Substitutions in a minibinder against the UPF0102 protein BSPP4475_07760

The target is the UPF0102 protein BSPP4475_07760, from the Terrabacteria group.

Target sequence: MSHRRRALGQRGEQIAALFLQQKGYRVIERNVRTRQGEIDLIAWDGDVLVFVEVRTRTSTAYGTAAESVTWRKQRKLRELALAYLQHYEKSVPRFRFDVVAICCRPDQSPEIEHITHAF

Starting binder sequence: PPPGHINFFDAFMMFLAEYKAAKRSGSEESKKRERTLEDMLELMIELIEEMIEELAHKIRHHHHHSEEEREELEEQYRFLKEELRQMKALMRQ

Modelled complex:
Amino acid sequence: MSHRRRALGQRGEQIAALFLQQKGYRVIERNVRTRQGEIDLIAWDGDVLVFVEVRTRTSTAYGTAAESVTWRKQRKLRELALAYLQHYEKSVPRFRFDVVAICCRPDQSPEIEHITHAF
Amino acid sequence: PPPGHINFFDAFMMFLAEYKAAKRSGSEESKKRERTLEDMLELMIELIEEMIEELAHKIRHHHHHSEEEREELEEQYRFLKEELRQMKALMRQ
Repeated sequence: MSHRRRALGQRGEQIAALFLQQKGYRVIERNVRTRQGEIDLIAWDGDVLVFVEVRTRTSTAYGTAAESVTWRKQRKLRELALAYLQHYEKSVPRFRFDVVAICCRPDQSPEIEHITHAF
Repeated sequence: PPPGHINFFDAFMMFLAEYKAAKRSGSEESKKRERTLEDMLELMIELIEEMIEELAHKIRHHHHHSEEEREELEEQYRFLKEELRQMKALMRQ
């Protein structure tokens, strides 16, 4: 169970990265791991640096993927982003947080949800 | 309409149309977009294949299934097999 879920999550992150690239984003970081946590993707949307949380779901008993990012996770991601920005070599005029969800349910076609300015 | 929510087939067809419109330029950007599009489809195929394997395992190894549960699992299996067929057909384009 956990091994299959980890593999599914990794595949979902790969799909999300390629989806964003097709939308014209420039993905510069994947799976940024620190002692404090992980950032799934970092990409440029023009001159806006975007920190992306990726969700992969095969079954959904509750609402949308955006609703599944808890306030605690949002706060953690903000802290990680600020730490990343302090070490970034160039000035970053603007940044934001997006959510990309890959929904694969066995009774419907796969869906991708991209929520800009998610939090 | 729900913002930012799209069926994978619809998203793929939108990107494919954008690629075809840009193809006349013959740029390296165009070739990069084509490869990325193929990679995205291939990854989705692999994900669907994993889901099919999981369903096949449940059908073979779950002795507590009611007749309704078995029928539902088999219907889901057939649905995913058709989805897989459609995605593989897109790869040939």

All structures and outcomes described here are computed predictions, not laboratory measurements.

1. The first design substitutes N7A in the binder's short strand, where the asparagine only grazes target S109, P110 and E111. Variant N7A has far lower predicted target affinity than the parent, which is the starting design. No reliable pose emerges. Such light contacts do not explain the loss, although asparagine may help shape the backbone between binder I6 and F8, both hydrogen-bonded to the target.

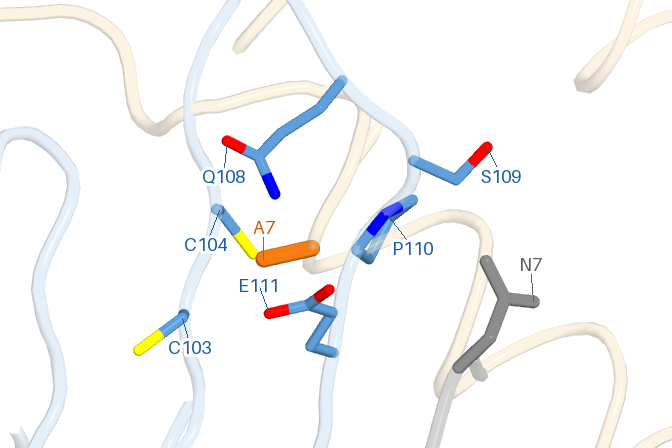
N7A overlaid on the parent's pose near target S109, P110 and E111, with the old side chain gray, the new one orange and target residues blue. In every panel, a dashed line is a polar contact in that particular model; only those that persist from model to model count as bonds in the text.

2. F15Y adds a hydroxyl to a ring in binder helix 1 that rests against target Q22. Predicted affinity following F15Y turns out much lower, and the binder cannot be placed with confidence. The site may lack room or a hydrogen-bonding partner for the added group.

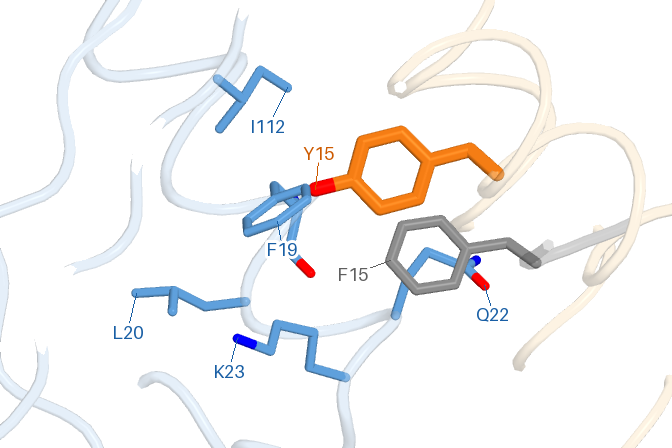
F15Y overlaid on the parent's pose near target F19, Q22 and K23.

3. M40I replaces a methionine in binder helix 2 that packs against target L18. The variant is predicted to associate less readily than the parent. Isoleucine still reaches L18, and binder E54 and Q76 gain contacts with target L8 and C104, respectively, so the contacts do not account for the decline. Flexible methionine may suit this helical position better than a β-branched residue.

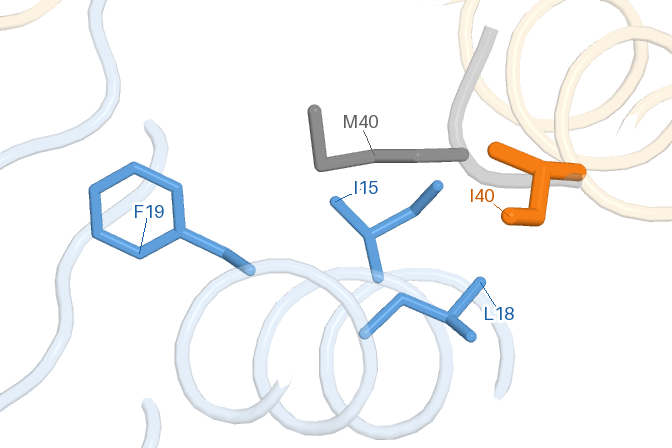
M40I with target I15, L18 and F19.

4. F79T removes a ring in binder helix 3 that lies along the target loop residues D107, Q108 and S109. Weaker binding is computed for this design. Threonine merely brushes S109, and new contacts elsewhere (binder M40 with target I15, binder Q76 and L80 with target C104) do not compensate. The short side chain probably covers too little of the loop.

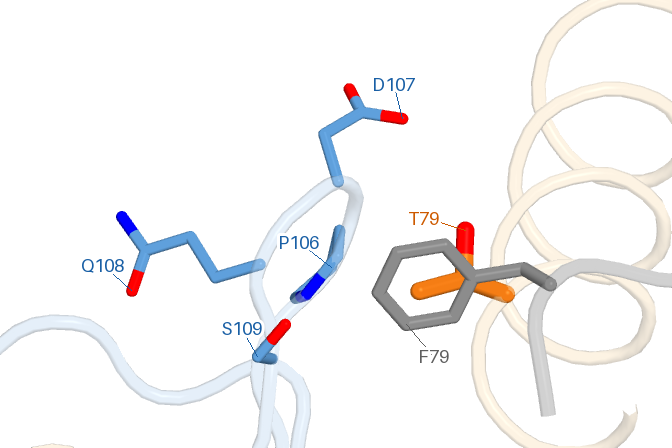
F79T beside target D107, Q108 and S109.

5. L47S alters a leucine in binder helix 2 that sits among L8, R11 and I15 of a target helix. The variant's predicted affinity is far below the parent's, and its placement is uncertain. Small, polar serine presumably cannot fill the largely nonpolar space that leucine fits.

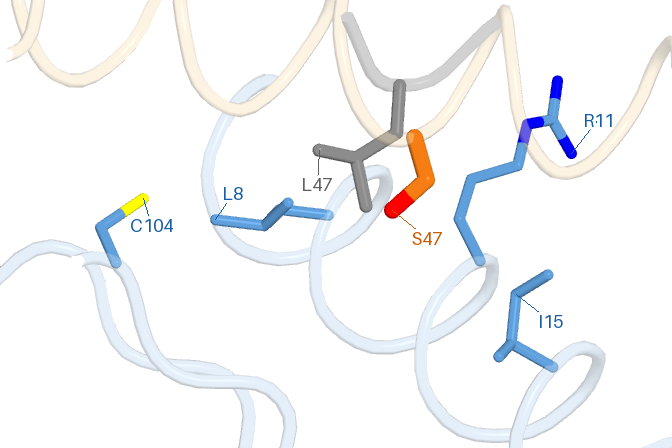
L47S with target L8, R11 and I15.

6. E50A truncates a glutamate in binder helix 2 that forms a salt bridge with target R11. Modelled affinity after the substitution is sharply lower, with no dependable binding geometry. Alanine cannot pair with arginine, which suggests that this charge interaction helps anchor the helix.

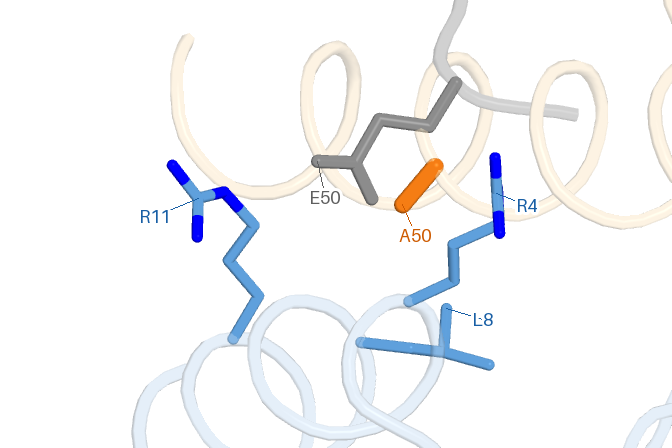
E50A with target R4, L8 and R11.

7. M51D puts an acid in binder helix 2 where methionine packs against target C104. This design is expected to associate far less readily than the parent, and the prediction settles on no clear pose. Aspartate likely both forfeits the nonpolar contact and brings a charge that is costly to bury.

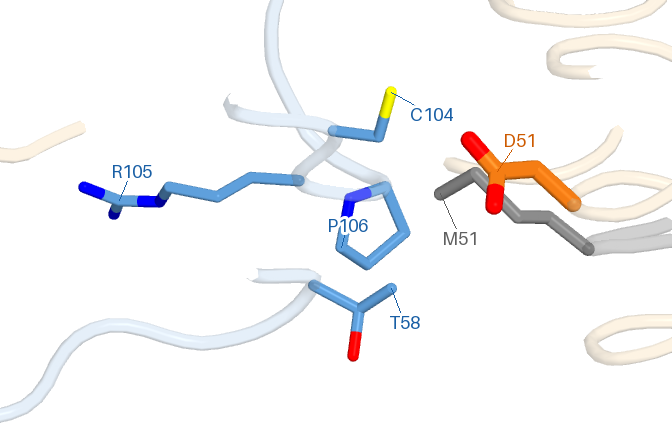
M51D overlaid on the parent's pose near target T58, C104 and P106.

8. N7Q lengthens by one carbon the binder strand residue that lightly touches target S109, P110 and E111. Much weaker binding is computed, without a credible pose. Since neither alanine nor a longer amide stands in for it, asparagine's particular geometry appears to matter, for reasons its contacts do not reveal.

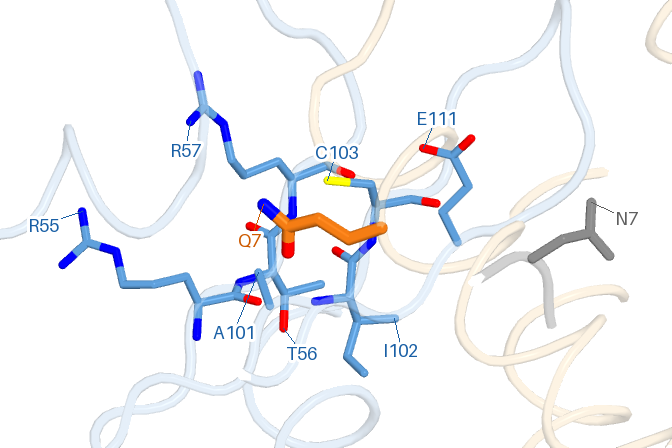
N7Q overlaid on the parent's pose near target I102, C103 and E111.

9. E46Y exchanges a glutamate in binder helix 2, which packs against target R11 and forms a salt bridge with it, for tyrosine. Variant E46Y falls far below the parent in predicted affinity and has no well-defined placement. An aromatic ring can stack on arginine, but here it apparently cannot replace the negative charge.

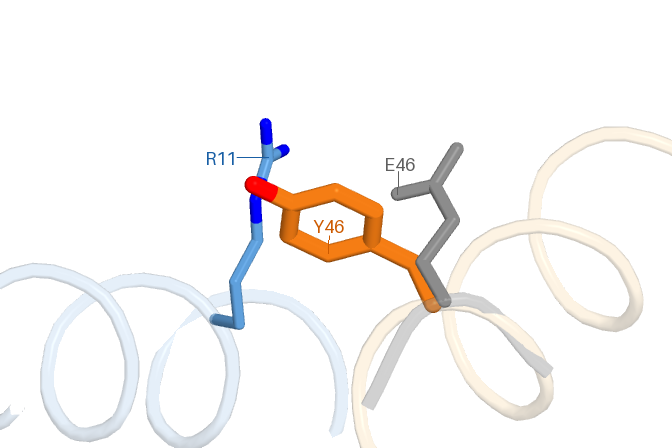
E46Y with target R11.

10. L80F enlarges a residue in binder helix 3 that has no consistent contact with the target. Predicted affinity following L80F turns out far lower, and the pose is unresolved. No lost contact explains this; the ring may crowd the binder's core or the nearby target loop.

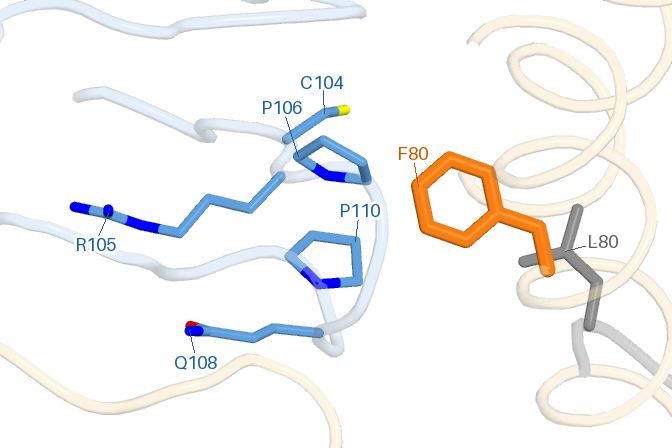
L80F near target C104, P106 and P110.

11. I48Q places an amide in binder helix 2 where isoleucine rests on target P110. The variant is predicted to associate much less readily than the parent, and no trustworthy complex results. Proline's ring offers a nonpolar surface, which glutamine probably matches poorly.

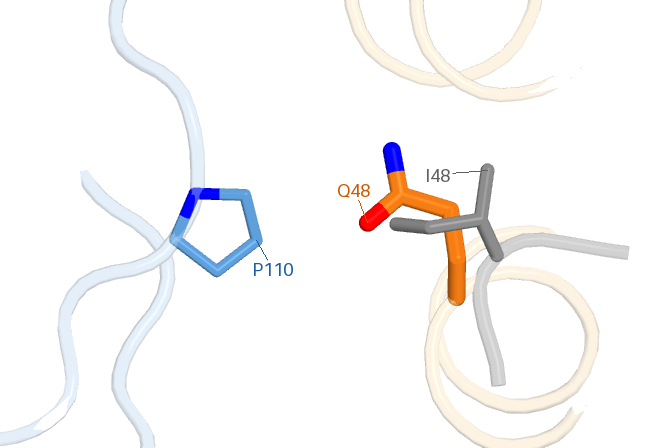
I48Q with target P110.

12. L47I swaps the binder leucine lying against target L8, R11 and I15 for its isomer. Far weaker binding is computed, again with an uncertain pose. Isoleucine retains leucine's size and hydrophobicity, so this result and L47S together suggest that the site also depends on side-chain shape.

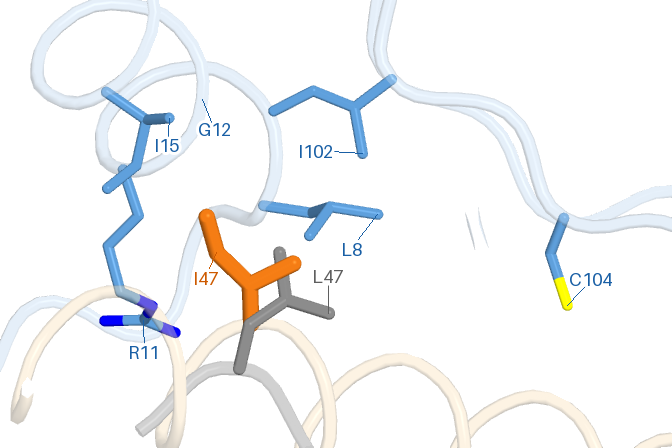
L47I with target L8, R11, G12 and I15.

13. F79Y adds a hydroxyl to the binder ring that covers target D107, Q108 and S109. The variant has lower predicted affinity than the parent. Tyrosine keeps all three contacts, and binder Q76 gains one with target C104, leaving the decline unexplained by contacts. With threonine also disfavored, the position seems to prefer a large, wholly nonpolar side chain.

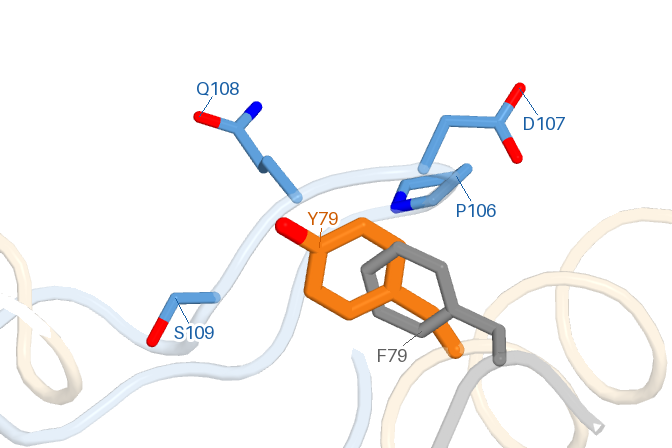
F79Y beside target D107, Q108 and S109.

14. Q76M replaces a glutamine in binder helix 3 that packs against target P106. Predicted affinity following Q76M turns out higher, and this design becomes the parent. Methionine keeps the P106 contact and extends to target C104 and R105. A flexible, nonpolar chain probably settles against the cysteine and proline better than an amide does.

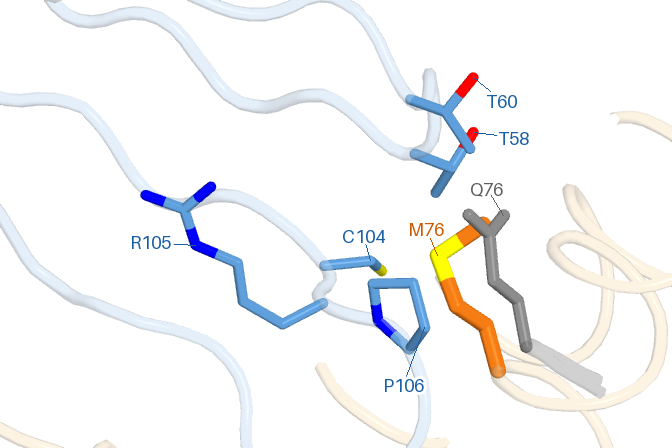
Q76M, with the earlier binder overlaid on the new pose, near target C104, R105 and P106.

15. E46F, made in the Q76M parent, puts phenylalanine in place of the binder glutamate paired with target R11. The variant is expected to associate far less readily than the parent, and it cannot be reliably positioned. Both aromatic replacements thus fare poorly, consistent with a need for the salt bridge, though ring bulk may also contribute.

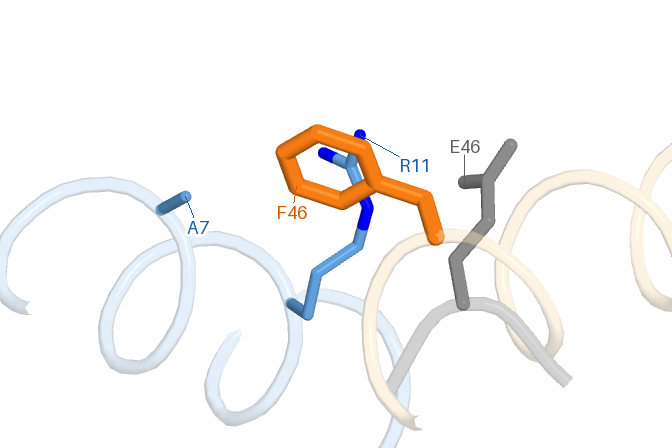
E46F overlaid on the parent's pose near target A7 and R11.

16. E75R reverses a charge in binder helix 3, where the glutamate lies close to the likewise negative target D107. Tighter binding than the Q76M parent's is computed, and the substitution is kept. Arginine packs against D107 and forms a salt bridge with it, so the gain plausibly comes from turning repulsion into attraction.

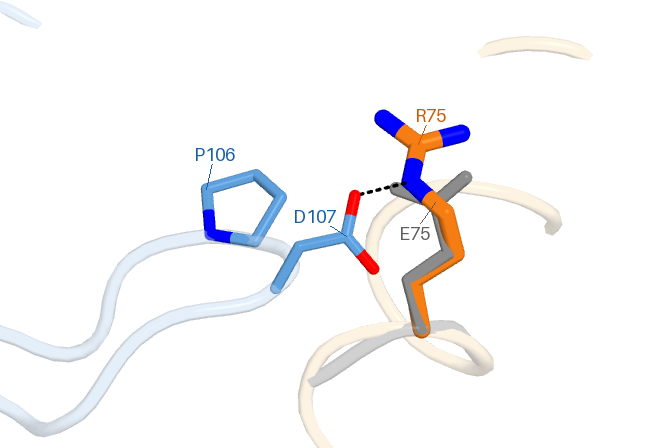
E75R with target P106 and D107.

The best design overall carries Q76M and E75R. Its modelled interface is confident, and it is predicted to bind far better than the starting design.

Final binder sequence: PPPGHINFFDAFMMFLAEYKAAKRSGSEESKKRERTLEDMLELMIELIEEMIEELAHKIRHHHHHSEEEREELERMYRFLKEELRQMKALMRQ

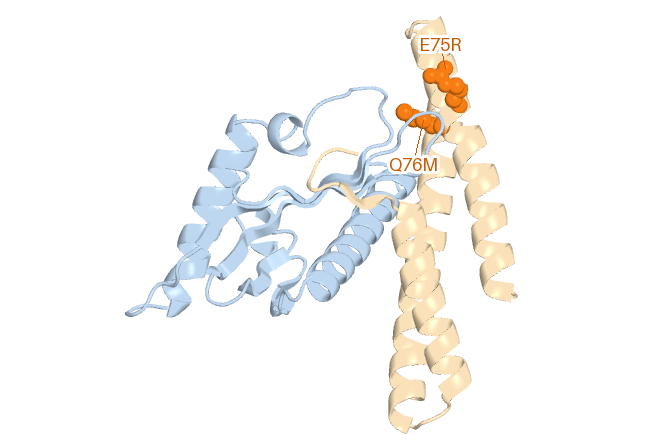
The whole final complex, with the target pale blue, the binder pale orange and the side chains at binder positions 75 and 76 as orange spheres.

Against the target's N-terminal helical face, the predictions favor closely fitted nonpolar side chains alongside acids. Binder L47 packs against target R11, I15 and I102, while binder M40 and F15 reach target L18 and Q22. Binder E46 and E50 both pair with target R11, and neither tolerates the neutral replacements tried. Binder E54 pairs with target R4 but is untested.

At the target's C-terminal strand, the predictions favor retaining the backbone hydrogen bonds from binder G4, I6 and F8 to target H114, I112 and P110, with asparagine at binder position 7. Along the target loop from C104 to P110, they favor nonpolar I48, M51, M76 and F79 on the binder, and a positive residue at binder position 75 facing target D107.

The changes to avoid, by these predictions, are polar or charged groups at the nonpolar contacts, an acid beside target D107, and extra bulk at binder position 80. Even conservative substitutions, such as tyrosine at binder positions 15 and 79 or isoleucine at 40 and 47, are predicted to weaken binding.